A tryptophan on a β-strand, flanked by a tyrosine-bearing loop and helices carrying both nonpolar and basic residues, marked the binding site on archaeal MoaE, a molybdenum cofactor biosynthesis protein. Every structure and effect reported here was computed, not measured.

Target sequence: MIRVTKNDFSVEEELRHLKNPSVGGIVTFVGVVRAESEERLVDSMEIEVYPEMAEKQLQIIRGEAIKKFSVEEILIVHRYGDLMVGDNIVLIAVSARHRDSAFDACRYVIDELKKRVPIWKKEHTPTGACWVEVGRPDEN

Starting 86-residue minibinder: QSVYERVRDAVEKFLEENPDVEIEGEIEAEEDEDGIRFLGPFRQVPDEDDEDIELNVIGKIYVNGEPAFLEVKVDKDGNITVEIVQ

Backbone model:
């Protein structure tokens, strides 16, 4: 289940889509806009996406993770547009029979998402706008 | 000439030939033992469906001030194509 959207989302509501009798656990990652990045105050974040390619890459990553870790389902919701500090950026939720598989798959999905998905993040600070560079240690 | 330098040169040539196209920032990349990573307005994006493409780079651009994307593909023979996607 993949969604790339301007709309805000409820983590609780999204997780209801993953529950079924065969699921033993759900692991989630929620990325949020921080108030500080690389020792700078952050006023807001602007996220741009190449929509068709982003959805394609997310579907490929999801398929890889399901096959590699034998999990039941992976939900990915990624926002774009203008976000405020504290807003949810991304939800990755993995349902599985066993928790170890769910943790491994969740880690794989977020790491691959950051490497492969055409998403640009620009942080607005009091002194100007800066691109968030992929793979930096301070990147959430 | 490195693949980064060939991509940069191809994009710069494209911009010279298409003055209505602008980029926000510069074409920059980092290279380490794992490969090359584009920075700023450019992103590497795998092309899993085309085995002949060794590198796919997507750039954030503007065409006459309107948002668009630049697709830069390098195939196995070293040929580079540059296209606008809106």
């Amino acid at each position: 289940m993949i969604r790339v959207t301007k709309n805000d989302f409820s983590v609780e509501e999204e997780l209801r889509h993953l529950k079924n009798p065969s699921v033993g656990g759900i692991v989630t990652f929620v990325g949020v806009v921080r108030a500080e990045s690389e020792e700078r105050l952050v006023d807001s974040m602007e996220i741009e996406v190449y929509p068709e390619m982003a959805e394609k890459q997310l579907q490929i990553i999801r398929g890889e993770a399901i096959k590699k870790f034998s999990v039941e389902e992976i939900l990915i919701v990624h926002r774009y547009g203008d976000l405020m500090v504290g807003d949810n950026i991304v939800l990755i939720a993995v349902s599985a029979r066993h928790r170890d598989s769910a943790f491994d798959a969740c880690r794989y999905v977020i790491d691959e998402l950051k490497k492969r998905v055409p998403i640009w993040k620009k942080e607005h600070t009091p002194t100007g706008a800066c691109w968030v560079e992929v793979g930096r240690p301070d990147e959430n | 000439q490195s693949v980064y330098e060939r991509v940069r040169d191809a994009v710069e040539k494209f911009l010279e030939e298409n003055p209505d196209v602008e980029i926000e920032g510069e074409i920059e990349a980092e290279e380490d033992e794992d490969g090359i990573r584009f920075l700023g307005p450019f992103r590497q994006v795998p092309d899993e469906d085309d085995e002949d493409i060794e590198l796919n780079v997507i750039g954030k651009i503007y065409v006459n001030g309107e948002p668009a994307f630049l697709e830069v593909k390098v195939d196995k023979d070293g040929n580079i194509t540059v296209e606008i996607v809106q």

Substitutions always refer to the binder. Each round was compared with the baseline, the best design up to that point.

## Round 1

V45Q with I58L merited attention because it was predicted to impair binding. Loop residue V45 had rested against target M53, Q57 and P118, and strand residue I58 against target Y50 and W120. The variant could not be placed reliably, so its contacts and each substitution's share of the loss remained unknown.

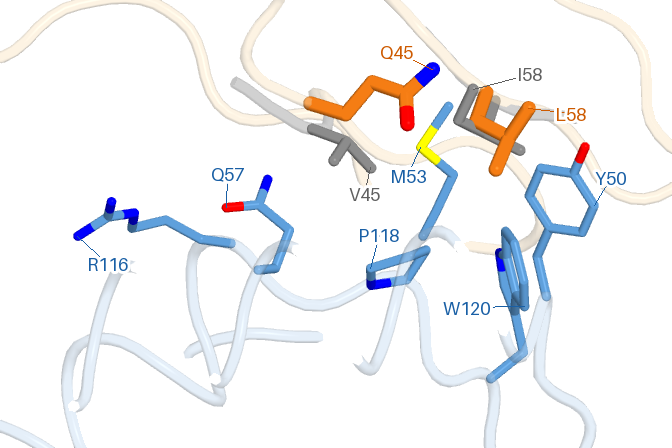
I58L and V45Q near target Y50, M53, Q57, P118 and W120, with old side chains gray, new ones orange and target residues blue. These views use one predicted model apiece and draw its polar contacts as dashes; some don't hold up in repeat predictions, and the text doesn't count them.

## Round 2

The expectation for Q44E with V45D was much weaker binding. Strand residue Q44 had only grazed target K115 and R116. Again the binding mode was uncertain, but a carboxylate would plausibly be costly in the largely nonpolar spot occupied by V45.

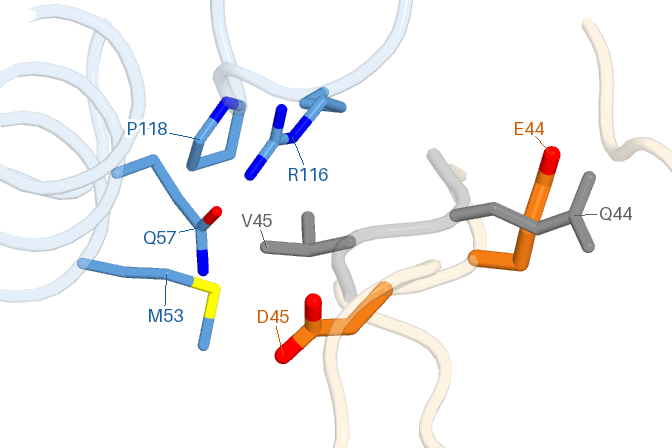
V45D and Q44E near target M53, Q57, R116 and P118.

## Round 3

When R37F and F69Y were introduced, the modelled complex was about as tight as before. Both lay on strands. F37 reached target K115, where arginine had merely brushed V134. Y69 retained phenylalanine's packing on target Y50 and W120 and hydrogen-bonded to the V49 backbone, while binder V85 lost Y50. The baseline stood.

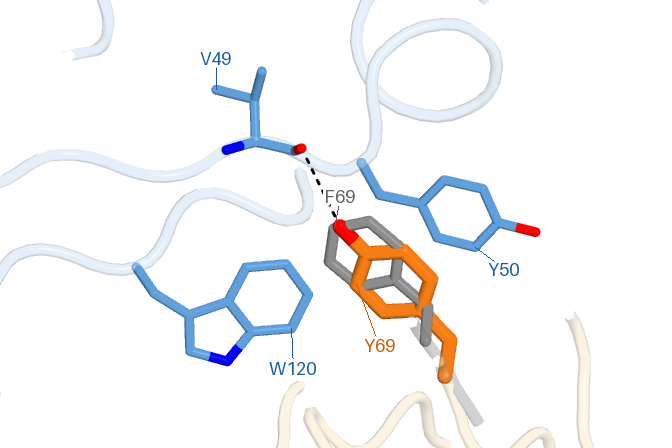
F69Y beside target V49, Y50 and W120.

## Round 4

The R43I/P46E variant was predicted to bind better and became the baseline. Strand residue R43 had hydrogen-bonded to the target I119 backbone and contacted W120 and V134; isoleucine instead lay against R116 and W120. Loop residue E46 preserved proline's backbone hydrogen bond to target Q57 but not its packing on R116. The backbone bond to target W120 passed from binder P41 to G40. A compact hydrophobe may have suited position 43, although neither substitution was tested alone.

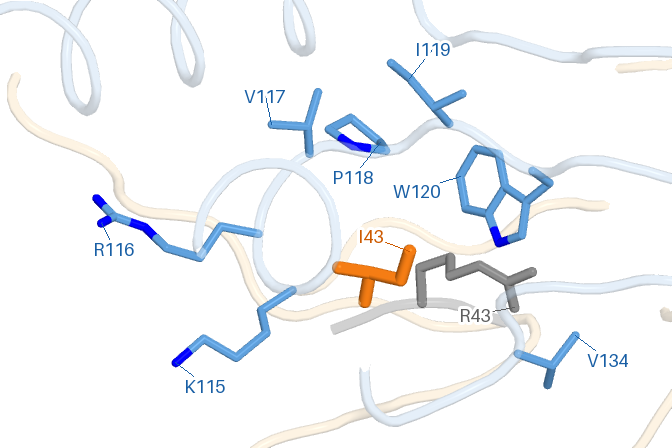
R43I beside target R116, I119, W120 and V134.

## Round 5

R37T with F69V was of interest because it reduced predicted affinity. T37 removed a positive charge near target K115 and made no lasting contact. V69 reached only target Y50, giving up V49 and W120. Since tyrosine had been tolerated, position 69 probably needed a large ring to span this surface.

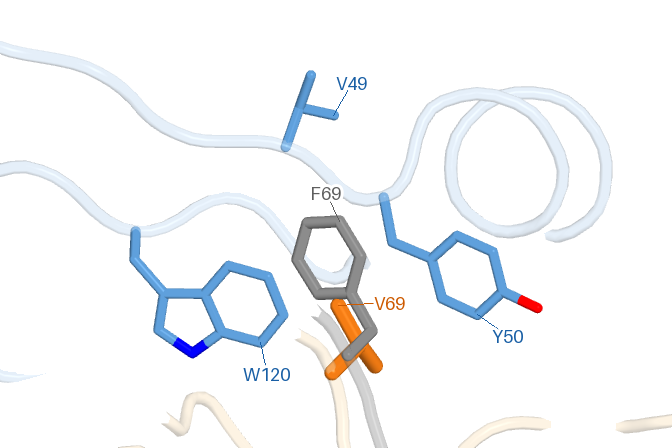
F69V beside target V49, Y50 and W120.

## Round 6

E30N with P41R was expected to leave binding essentially unchanged. Strand residue 30 lost its salt bridge to target R136. In the loop, where proline had skimmed target W120, R41 lay against W131 and paired with E133. The exchange may have balanced out, and neither substitution was retained.

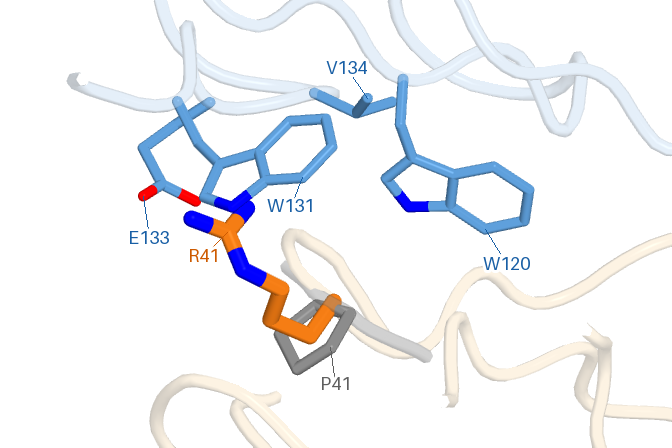
P41R near target W120, W131 and E133.

## Round 7

With D49E and K60P in place, the computed complex was far weaker. Loop residue 49 lost its salt bridge to target K56 despite keeping its charge. P60 still contacted target E48, W120 and W131, but binder I58 lost Y50 and M53. Proline, lacking an amide hydrogen, may have distorted the strand carrying both binder residues.

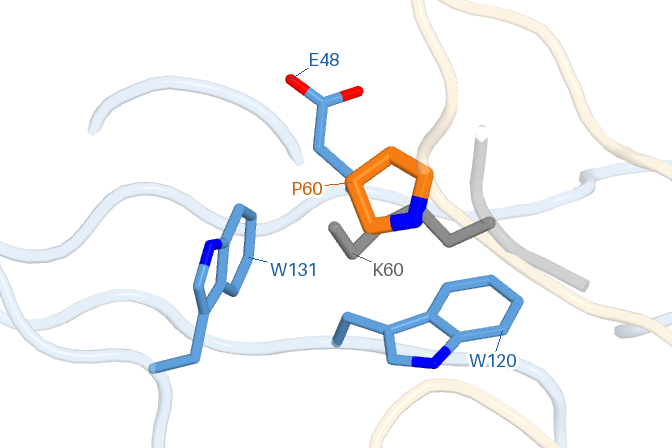
K60P beside target E48, W120 and W131.

## Round 8

The I43Y/Q44W variant bound less well in the prediction and was dropped. Y43 extended isoleucine's footprint across target K115 to W120 and onto V134, with hydrogen bonds to the V117 and I119 backbones. W44, like glutamine, hardly reached target R116. Binder I58 lost target M53 and P118, suggesting that added bulk displaced packing elsewhere.

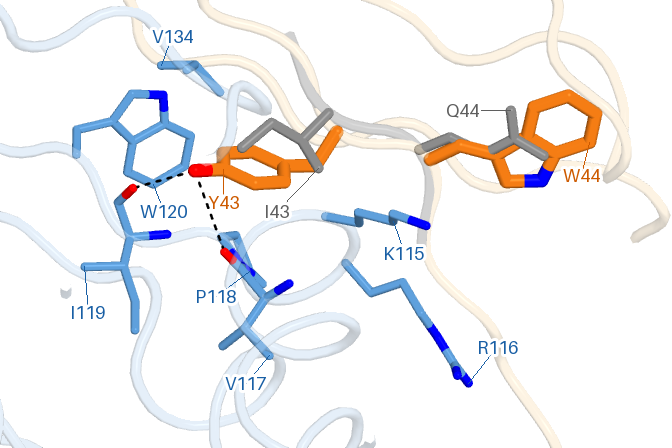
I43Y and Q44W near target K115 through W120 and V134.

## Round 9

L39I with E46D was notable for leaving predicted binding about the same. Strand residue 39 added target V134 to its contact with G135. D46 kept the backbone bond to target Q57 but placed its charge near E64. These conservative changes were not carried forward.

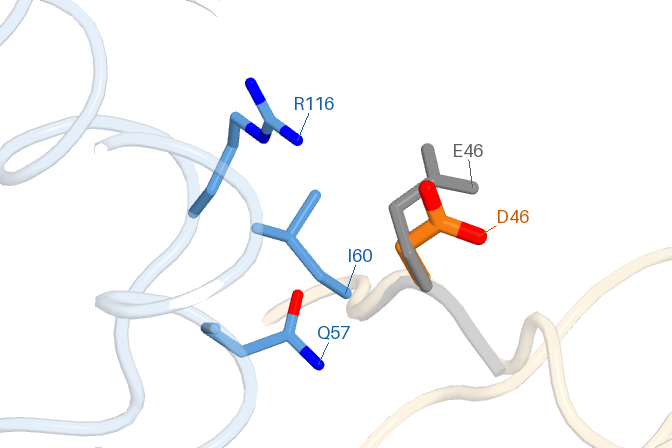
E46D near target Q57, I60 and R116.

## Round 10

L39H with K60R was expected to strengthen binding, and the pair entered the baseline. H39 retained target G135, added R136 and hydrogen-bonded to E133, which leucine's side chain could not do. R60 contacted target E48, W120 and W131, as lysine had. Its flat guanidinium group may have suited the tryptophan rings, but the two contributions were not separated.

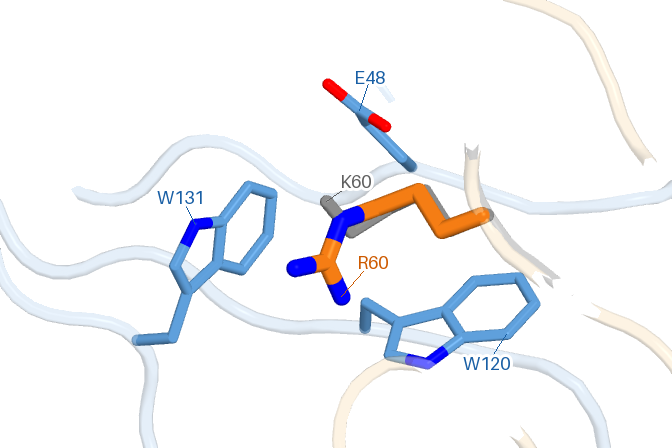
K60R beside target E48, W120 and W131.

## Round 11

When E30K and Y62R were introduced, the modelled complex was tighter, and both were kept. On its strand, R62 replaced tyrosine's hydrogen bond to target E48 with a salt bridge, albeit near the like-charged K122. K30 surrendered the bridge to target R136 and found no stable partner. The new ion pair was the likelier source of the gain.

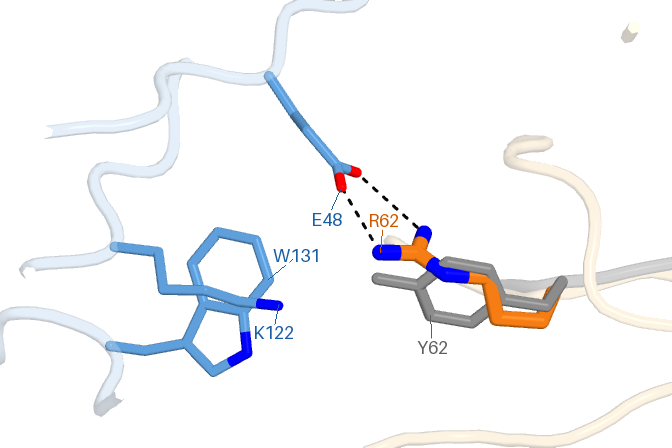
Y62R near target E48, K122 and W131.

## Round 12

The V45Q/E46Y variant had much lower predicted affinity and was discarded. Q45 retained target M53 and Q57 and hydrogen-bonded to the R116 backbone, but lost P118. Y46 kept the backbone bond to target Q57 and added packing on R116, while binder E48 lost target I60. Every polar replacement of V45 had accompanied a loss, suggesting a need for nonpolar packing there.

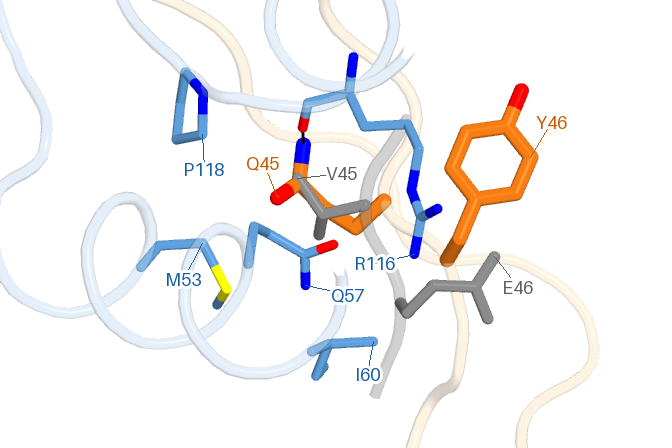
V45Q and E46Y near target M53, Q57, I60, R116 and P118.

## Round 13

P41F with E48A deserved note because it sharply impaired predicted binding. F41 gained packing on target W131 and a backbone bond to W120. Binder loop residue 48, cut back to alanine, scarcely reached target I60. Glutamate's methylene groups may have provided useful packing, although a cost from replacing proline could not be excluded.

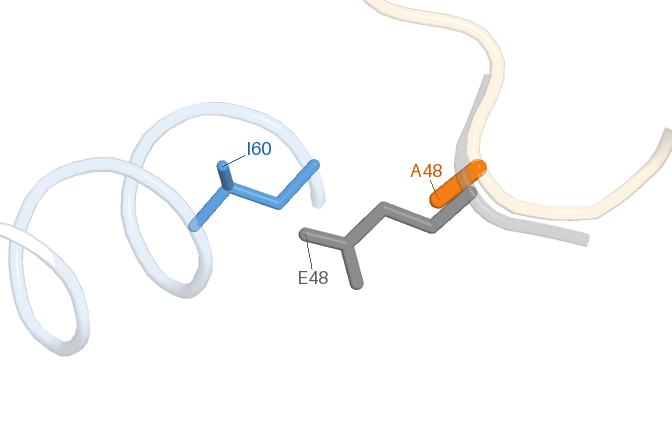
E48A beside target I60.

## Round 14

The expectation for E46G with R62M was weaker binding. G46 maintained the backbone bond to target Q57, though glycine may have loosened the loop. M62 lost the salt bridge to target E48 and made no persistent contact, consistent with a benefit from positive charge there.

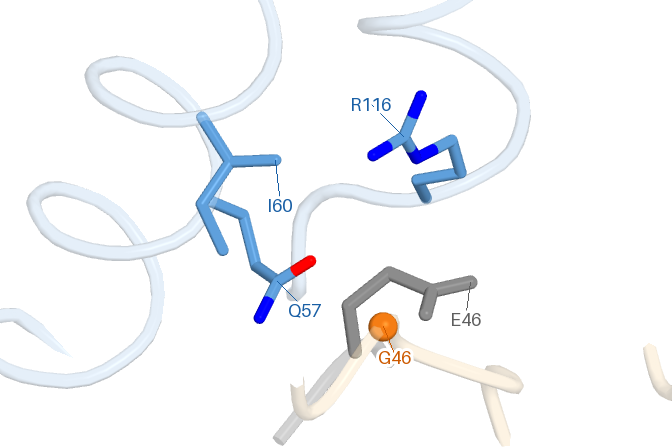
E46G near target Q57, I60 and R116.

## Round 15

Once E48D and R60P were introduced, the modelled complex was much weaker. Binder D48 still met target I60, and binder P60 still met W120 and W131 while adding target E48. However, binder G40 lost its backbone bond to W120, and I58 lost target P118. As in round 7, proline may have disturbed the strand.

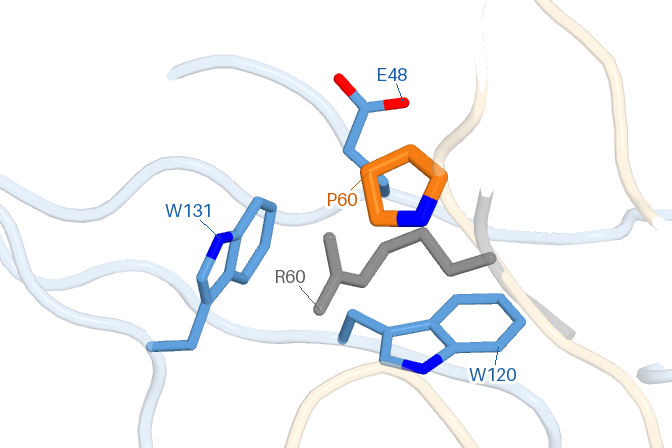
R60P beside target E48, W120 and W131.

## Round 16

The G40R/G59F variant was predicted to bind far worse and was set aside. Loop residue 40 traded its backbone bond to target W120 for hydrogen bonds to the K114, V117 and I119 backbones and packing on V134. Strand residue 59, previously just touching target W120, made no steady contact as phenylalanine. Either glycine may have been needed for close approach or backbone geometry.

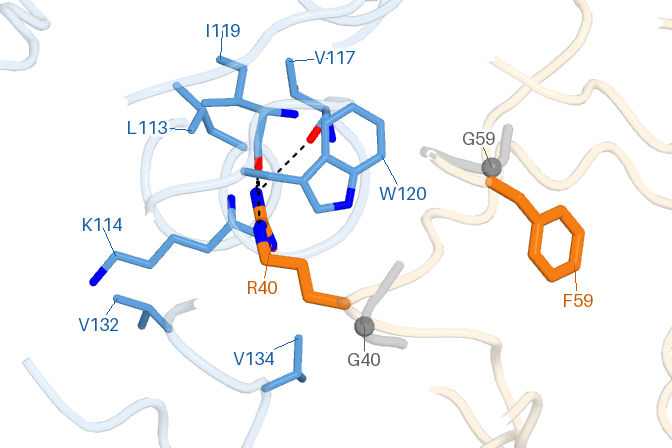
G40R and G59F near target K114, V117, I119, W120 and V134.

## Round 17

R60I with V85Y was informative because it greatly reduced predicted affinity. Binder I60 retained target W120 and W131 and added target E48, while strand residue Y85 contacted target Y50 as valine had. Binder R62 lost its salt bridge to target E48. As isoleucine had also accompanied a large loss, position 60 seemed to need a long, basic side chain, beyond simply avoiding proline.

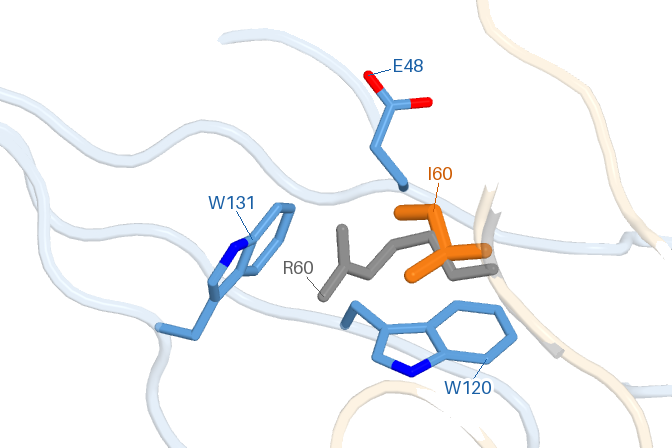
R60I beside target E48, W120 and W131.

## Final design

The round 11 design was the best overall. It carried E30K, L39H, R43I, P46E, K60R and Y62R, and was predicted to bind far better than the starting design, with a confidently modelled interface.

Final sequence: QSVYERVRDAVEKFLEENPDVEIEGEIEAKEDEDGIRFHGPFIQVEDEDDEDIELNVIGRIRVNGEPAFLEVKVDKDGNITVEIVQ

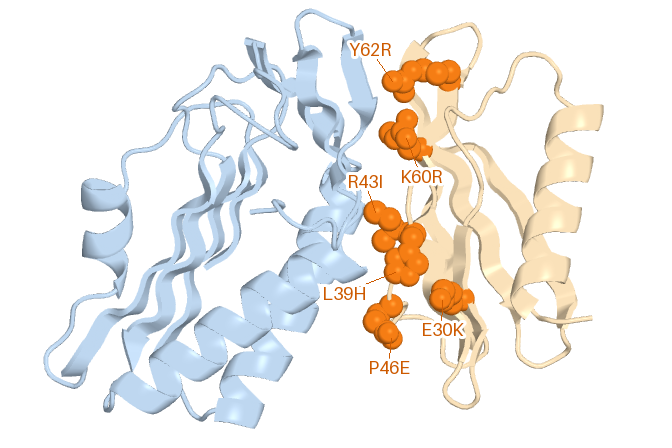
The final complex, with the target pale blue, the binder pale orange and side chains that differ from the start as orange spheres.

The predictions favored nonpolar coverage of target Y50, M53, P118 and W120, supplied by compact hydrophobes at binder positions 43, 45 and 58 and an aromatic ring at 69. They favored arginine at binder 60, against target W120 and W131, and at 62, paired with target E48. In the binder's acidic loop, D47 and D49 paired with target K56, and E48 lay against target I60. Backbone hydrogen bonds joined binder G40 to target W120 and binder E46 to target Q57.

Because substitutions came in pairs, individual preferences remained inferences. The predictions argued against polar residues at binder 45, proline or isoleucine at 60, shorter side chains at 48 and 69, and added bulk at 40, 43 or 59. Extra contacts alone did not reliably improve predicted binding.